# Designing an antibody Fv against ubiquitin-40S ribosomal protein S31

The target is ubiquitin-40S ribosomal protein S31 from Anaeramoeba flamelloides: MKIYIITERARTITLEVADSTEIMHIKLQIMINEGTPIELQKIVFNEEELEENRTLKSYNIVNESTLYLFRLERQVGEADMTDERKVFETFENL

The starting Fv, numbered sequentially along each chain: VH: QVQLQQSGPELVRPGVSVKISCKGSGYILKYELTHWVKQSHAESLEWIGVISDTYGLPNYNQKFKDKATMTVDISSSTAYLELARLTSEDSAIYYCARRLYGTNTLGYWGQGTLVTVSS VL: DIVMTQTPKFLLVSAGDKVTITCKASQSIDDDLTWYQQKPGQSPKLLIYYASTRYAGVPDRFTGSGYGTDFTFTISTVQAEDLAVYFCQQDYDIPLTFGGGTKVEIK

The two are predicted to dock like this:
Amino acid sequence: MKIYIITERARTITLEVADSTEIMHIKLQIMINEGTPIELQKIVFNEEELEENRTLKSYNIVNESTLYLFRLERQVGEADMTDERKVFETFENL
Amino acid sequence: QVQLQQSGPELVRPGVSVKISCKGSGYILKYELTHWVKQSHAESLEWIGVISDTYGLPNYNQKFKDKATMTVDISSSTAYLELARLTSEDSAIYYCARRLYGTNTLGYWGQGTLVTVSS
Amino acid sequence: DIVMTQTPKFLLVSAGDKVTITCKASQSIDDDLTWYQQKPGQSPKLLIYYASTRYAGVPDRFTGSGYGTDFTFTISTVQAEDLAVYFCQQDYDIPLTFGGGTKVEIK
């Protein structure tokens, strides 16, 4: 089925998906096609923010449905991200 | 720290295919992407495309659509670039790269794989 | 495709000189511009992203500025170890595109 993503740049992204497709997969396709980093994506359908672990079907998203993409505020100077990466390496060393 | 290890150099004849690997180590982002970049000479970098390591979803630069095939093996954290029907114009260094968290900035680069197509 | 025009192509300078490299995009890319350093025999190394944000561990002598179409990269006091090719790159839209590079040599 086809769904439409309207972005803040007023561009429309068309995705060919299944109703069993997870929201996480939609976010990945948006990042690949439009470029908004996944961590900055907020996707809304019928005024509800979509959770990554649910399917399109669970939100009653059907063929030709329109979803809205909002970009969360960019966190410049990801110094805290560098520290978080150190934490992940520590877990790997356990 | 994230490290990207690429397969070794390739010396091949025209008309064959080559498959380059890129294995990630260190920590992995929840939604990891692998980019591929061609360097034909010291001052020529070209983006080949990007692939989702999680789902194997690719997006190709149209210039490379009929030349390159990107794939992933999720279980081994390894991305692959296959180059088909090689010519001398495909002789280059090929890099894999990964983004900084929360950005599209390519902060982590493999060491590069030299592909030489002998005539 | 967004064309990135980088100038100059080549600089021969003395240690201690100021290096200035410019990059012009064929359309606005906001601040989605990255500068890389590539030393001989090495992979590209991230220096600056978002036009002006230095990556962790990058010396203060490397600076970037600009927004929209016109971007500038500066090495305030060049050192012998800065011998490299420098690239700009935009990530505003796919395909990602690079400038043609600037080879900096130290005499």

All structures here, and all verdicts on whether a mutation helps binding, are computed rather than measured.

## Heavy CDR-H2 and CDR-H1

Q: Heavy S52, in CDR-H2, only grazes target L28 and I32. What does S52->D do?

A: It is predicted to improve binding, and the variant becomes the parent sequence. D52 packs against L28, although light Y92 loses a backbone hydrogen bond to target R9. The larger side chain may fit more snugly against this helix.

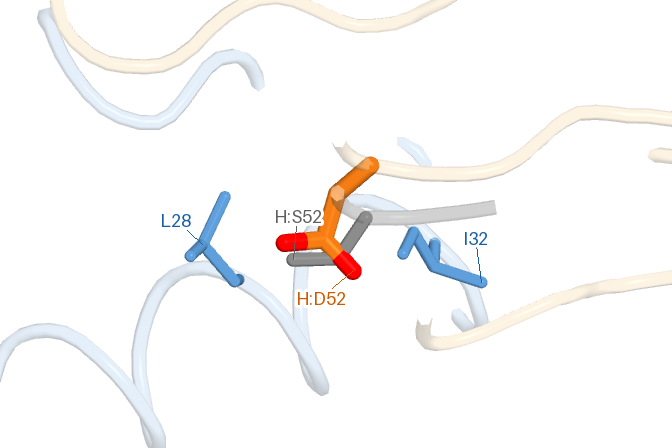
Heavy S52->D near target L28 and I32, with the old side chain gray, the new one orange and target residues blue. Each close-up shows one of several predicted models, with close polar atoms joined by dashes; the discussion ignores those that don't recur across predictions.

Q: Heavy L29 brushes target R85 and K86, while heavy D53 has no stable contact. What follows from L29->P + D53->L?

A: Computed binding goes up, and both mutations are kept. Neither new residue holds the target, but heavy L100 now packs on target A79, and light Y55 and A56 engage target D80. The effect seems indirect, perhaps through loop shape, and cannot be assigned to either mutation.

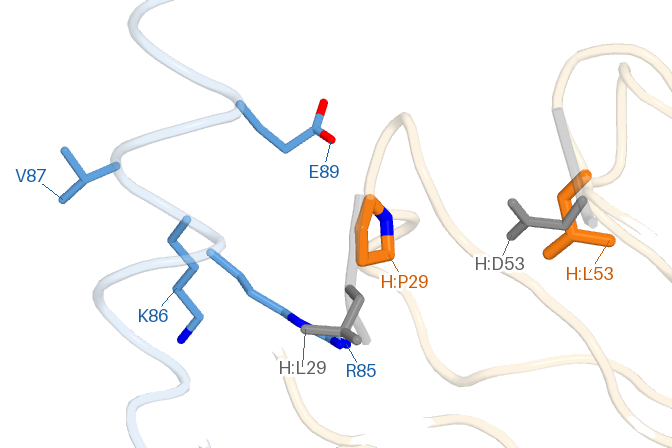
Heavy L29->P + D53->L, with target R85, K86, V87 and E89.

## Around the rim of the interface

Q: Heavy N104, in CDR-H3, hydrogen-bonds to the backbone of target G35 and rests on P37. How does N104->Q compare?

A: Predicted binding is about level, so the parent sequence stays. The longer amide keeps both interactions and adds packing on target M31 and G35. Light A56 lets go of target D80, possibly offsetting the gain.

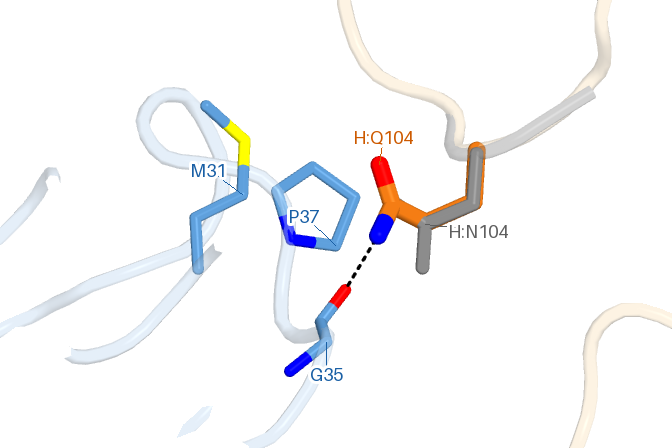
Heavy N104->Q beside target M31, G35 and P37.

Q: Heavy T54 has no lasting hold on the target. What about T54->D?

A: The modelled interaction is essentially unchanged, and the mutation is dropped. D54 makes no steady contact either, which probably explains why the charge is tolerated.

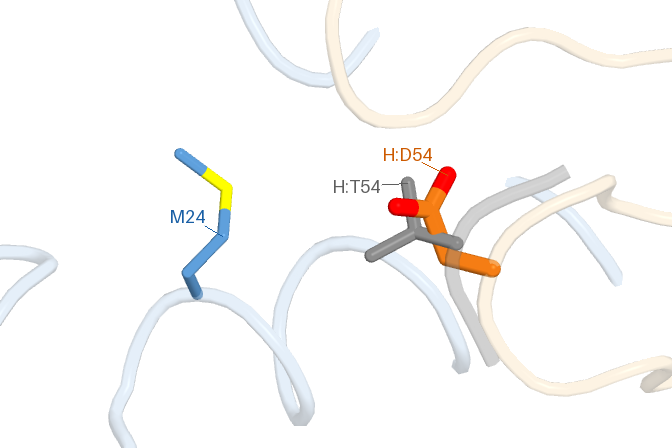
Heavy T54->D, shown with target M24.

Q: Light D93, in CDR-L3, paired with target R11 at the start but has no steady contact in the parent sequence. What does D93->E do?

A: Computed binding holds about steady, and the parent sequence is retained. The longer glutamate does form a salt bridge with R11. Such pairs may add little when water competes for both charges.

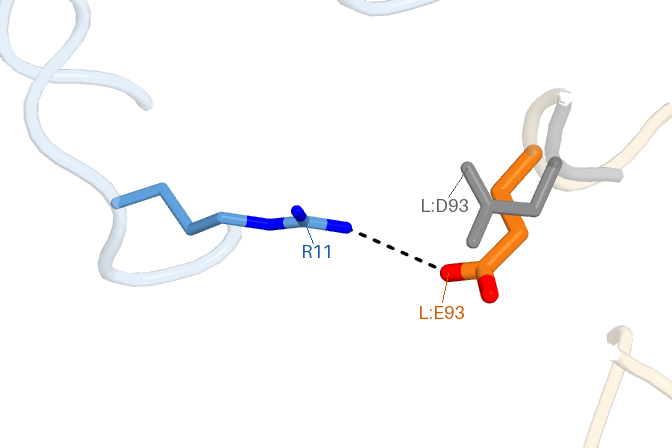
Light D93->E and target R11.

## Heavy-chain loops facing target L28 to E39

Q: The backbone of heavy G102 hydrogen-bonds to target E39. What happens with G102->R?

A: The variant is expected to bind about as well and is not adopted. R102 lies against target E39 and L40, but forms no salt bridge and lacks the backbone bond. One interaction seems to be traded for another.

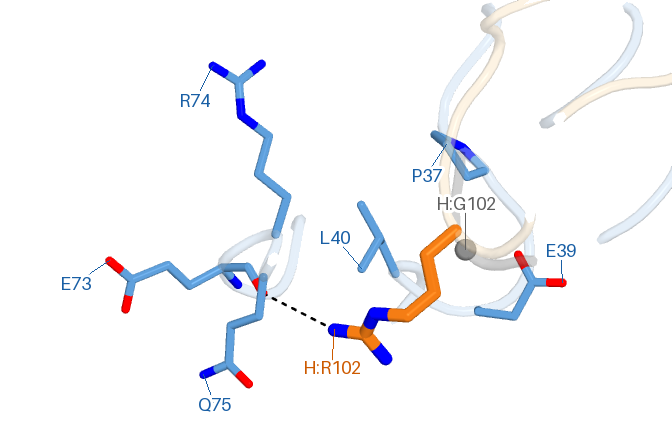
Heavy G102->R among target P37, E39, L40 and R74.

Q: Heavy Y31 packs on target M24 and I38 and hydrogen-bonds to target E52. Heavy R99 lies against target M31 and forms a salt bridge with E39. What is the effect of Y31->G + R99->I?

A: It is predicted to impair binding severely, and both mutations are rejected. No reliable bound arrangement emerges. Removing an aromatic ring and a charge pair together plausibly strips away too much, though this variant cannot divide the blame.

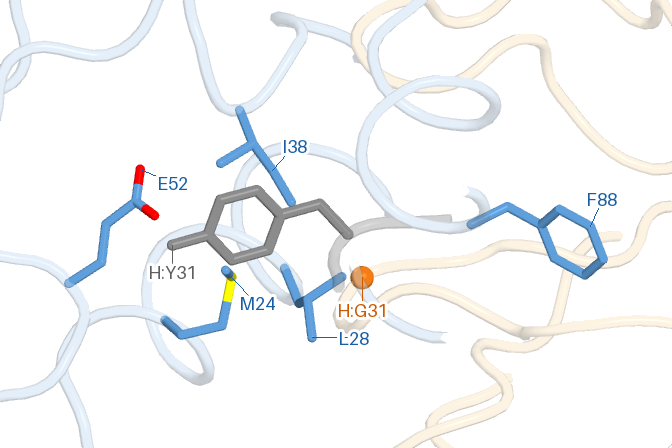
Heavy Y31->G, with target M24, L28, I38 and E52.

Q: What if heavy R99->H alone alters the residue that touches target M31 and E39?

A: This is a far poorer predicted binder, so R99 stays. Again the complex cannot be modelled with confidence. Histidine is shorter and mostly uncharged, and isoleucine has no charge, so both results suggest that E39 needs a long, positive partner here.

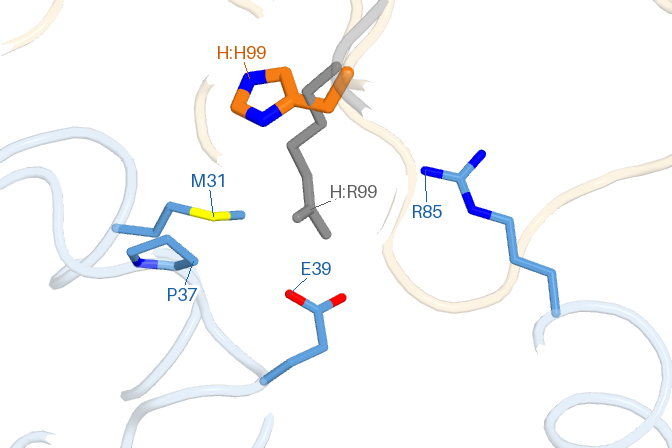
Heavy R99->H laid onto the parent sequence's pose, with target M31, P37, E39 and R85.

Q: Heavy D52 touches target L28, heavy L57 touches target H25, and heavy L100 and framework residue light Y49 both touch target A79. How does heavy D52->I + L57->Y + L100->W + light Y49->S fare?

A: The modelled interaction gets much weaker, and the set is discarded. I52 and Y57 add contact with target I32, W100 moves to target E92, and S49 holds nothing. The Fv shifts, and heavy L33 and N59 lose packing and a backbone bond, respectively, at I32. Added bulk may displace the binder, but no single mutation is isolated.

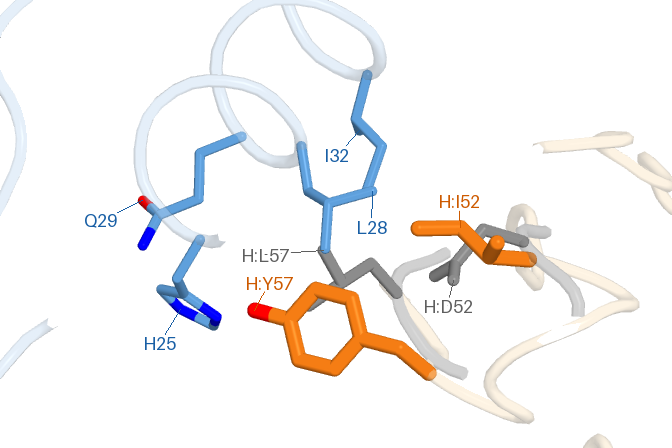
Heavy L57->Y + D52->I against target H25, L28, Q29 and I32.

Q: Heavy P29 makes no stable contact with the target. What does P29->Y change?

A: Predicted binding hardly moves, and proline remains. Tyrosine finds no steady partner either, so proline itself seems inessential here.

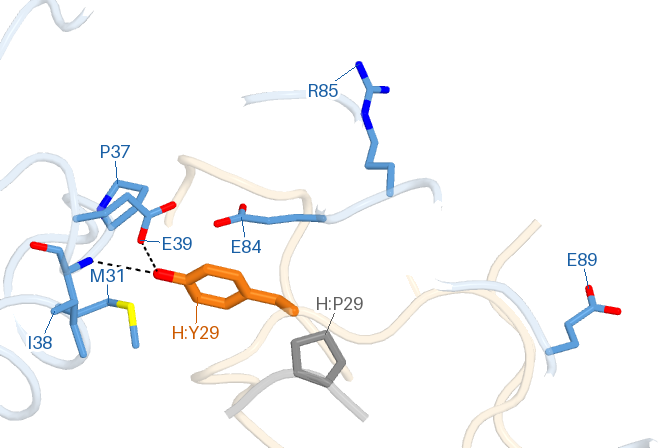
Heavy P29->Y, with target residues including E39, E84, R85 and E89.

Q: Heavy L33 packs on target M31 and I32, while heavy T103 skims target P37, E39 and A79. What comes of L33->F + T103->P?

A: Computed binding goes down sharply, and neither is kept. F33 reaches target L28 as well, and P103 has no steady contact. The binder is repositioned, with heavy D52 leaving L28 and heavy N59 losing its hydrogen bonds to target I32 and N33. The ring may be too large, or proline may distort CDR-H3.

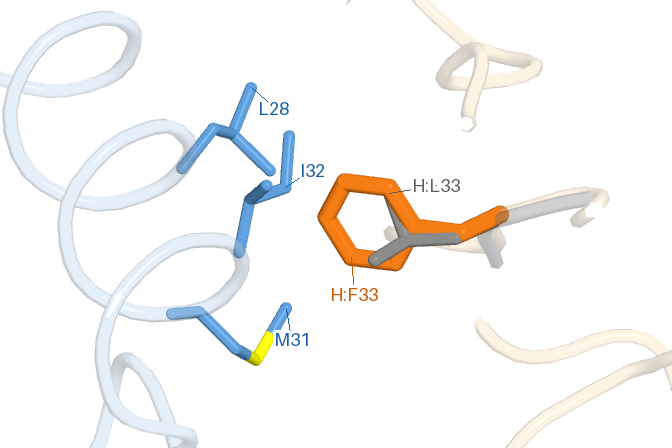
Heavy L33->F with target L28, M31 and I32, the parent sequence laid onto the new pose.

Q: How does heavy L33->N alone affect that contact with target M31 and I32?

A: The variant is expected to be a weaker binder, so leucine stays. Asparagine scarcely reaches either residue, and heavy R99 also loses its packing on M31. A small polar amide is probably a poor match for this hydrophobic patch.

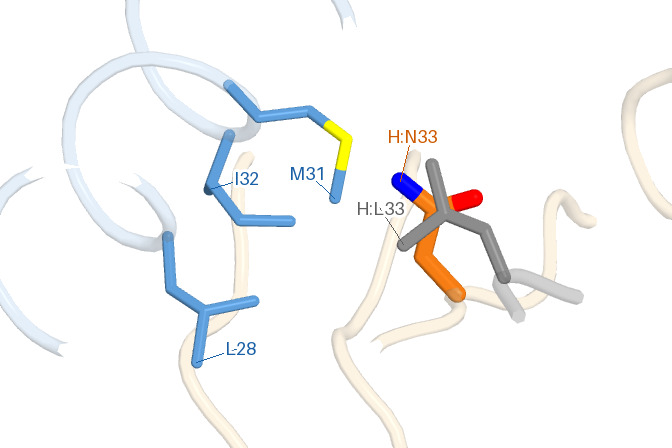
Heavy L33->N facing target L28, M31 and I32.

Q: Heavy Y31 contacts target M24, I38 and E52, and the heavy G102 backbone bonds to target E39. What does Y31->N + G102->E do?

A: The pair is predicted to impair binding and is set aside. N31 still touches M24 and I38 but loses the E52 hydrogen bond. E102 rests against E39 without the backbone bond. Either the smaller residue at 31 or repulsion between the glutamates could be responsible.

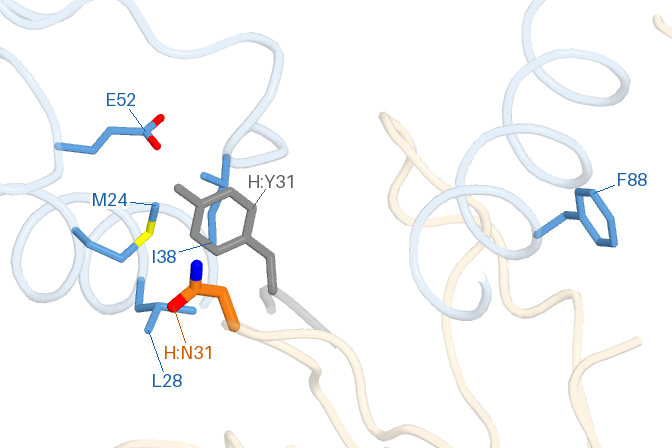
Heavy Y31->N, with target M24, L28, I38 and E52.

## Both chains and their neighbouring loops

Q: Heavy P58 grazes target I32, heavy N104 contacts target G35 and P37, light D93 has no steady partner, and light I94 packs on target N33. What results from heavy P58->S + N104->Q + light D93->E + I94->L?

A: The modelled interaction gets stronger, and all four enter the parent sequence. Q104 keeps the G35 hydrogen bond, E93 pairs with target R11, and L94 packs on target E34 and G35. S58 still only grazes I32, but neighbouring heavy L57 moves from target H25 onto L28, Q29 and I32. Since Q104 and E93 were each neutral alone, the gain probably involves S58, L94 or the combination.

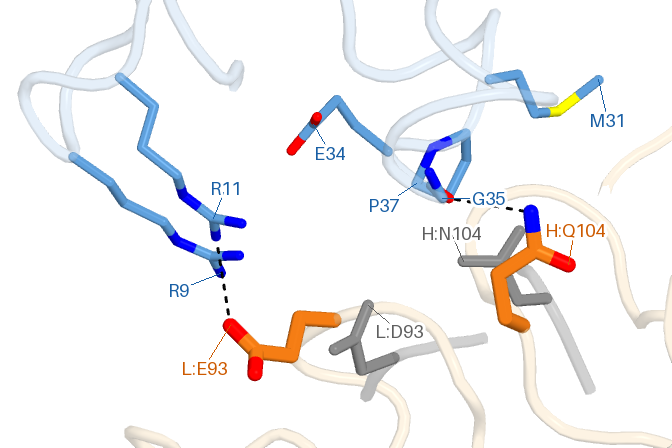
Heavy N104->Q + light D93->E, with target R9, R11, M31, E34, G35 and P37.

Q: Heavy E32, heavy Y108 and light D91 have no stable contacts, while the light A56 backbone hydrogen-bonds to target D80. What about heavy E32->D + Y108->H + light A56->R + D91->Y?

A: Computed binding is much the same, and the parent sequence stands. R56 exchanges the D80 bond for a salt bridge with target E84, apparently an even trade. The other three still lack steady contacts.

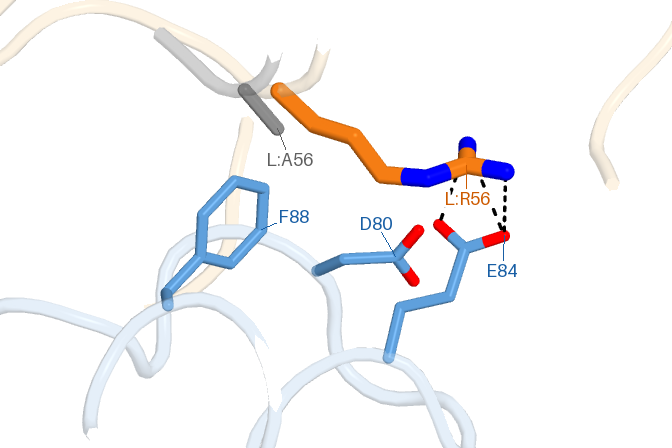
Light A56->R near target D80, E84 and F88.

Q: Heavy Y31 now packs on target M24 and L28. How does Y31->W compare?

A: It is a comparable predicted binder, and tyrosine is kept. Tryptophan adds target I38, while heavy Y101 loses contact with target T82. Either aromatic ring seems to suit this hydrophobic surface.

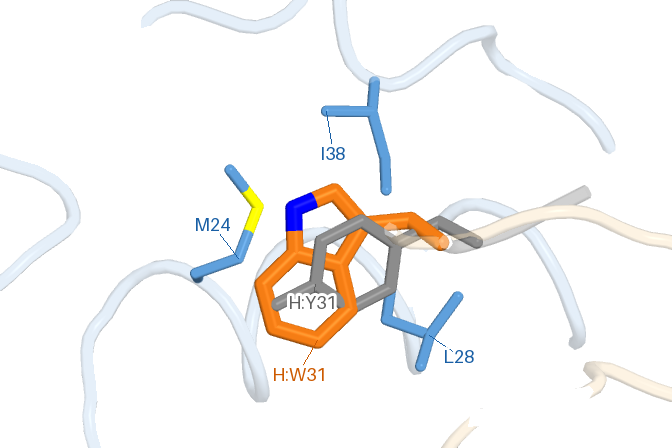
Heavy Y31->W against target M24, L28 and I38.

## What the target asks of a binder

The best design carries heavy L29->P + S52->D + D53->L + P58->S + N104->Q + light D93->E + I94->L. It is a far better predicted binder than the start, with a confidently modelled interface.

Its sequence is: VH: QVQLQQSGPELVRPGVSVKISCKGSGYIPKYELTHWVKQSHAESLEWIGVIDLTYGLSNYNQKFKDKATMTVDISSSTAYLELARLTSEDSAIYYCARRLYGTQTLGYWGQGTLVTVSS VL: DIVMTQTPKFLLVSAGDKVTITCKASQSIDDDLTWYQQKPGQSPKLLIYYASTRYAGVPDRFTGSGYGTDFTFTISTVQAEDLAVYFCQQDYELPLTFGGGTKVEIK

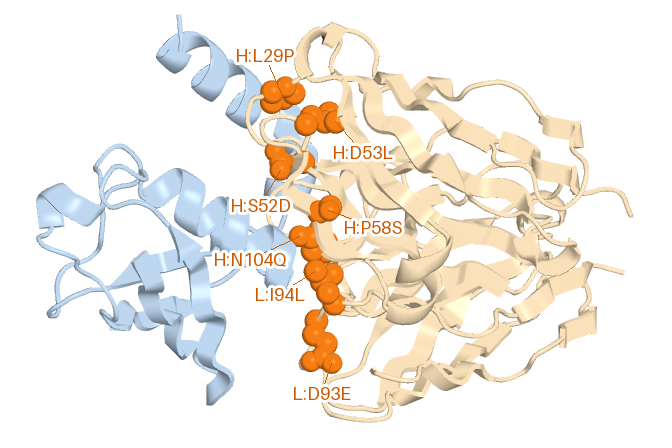
The whole complex, with the target pale blue, the binder pale orange and side chains that differ from the start as orange spheres.

The predictions favor a close fit along the target helix bearing M24, L28, M31 and I32. That means an aromatic residue at heavy 31, a medium hydrophobic one at heavy 33, and aspartate over serine at heavy 52. Heavy Y55 and L57 add packing, and heavy N59 bonds to the target backbone. Arginine at heavy 99, pairing with target E39, is the clearest requirement, and either amide at heavy 104 can bond to target G35.

Heavy L100 and light Y49 and Y55 cover target A79 and D80, while light CDR-L3 meets target R9, R11, E34 and G35. Heavy 29 and 54 appear tolerant, and an extra salt bridge at the rim offers little predicted gain by itself.

The predictions argue against replacing heavy R99 or putting a small polar residue at heavy 33. They also caution against combinations that shrink heavy 31 or crowd the helix with bulk, since the latter gained local contacts but shifted the whole binder.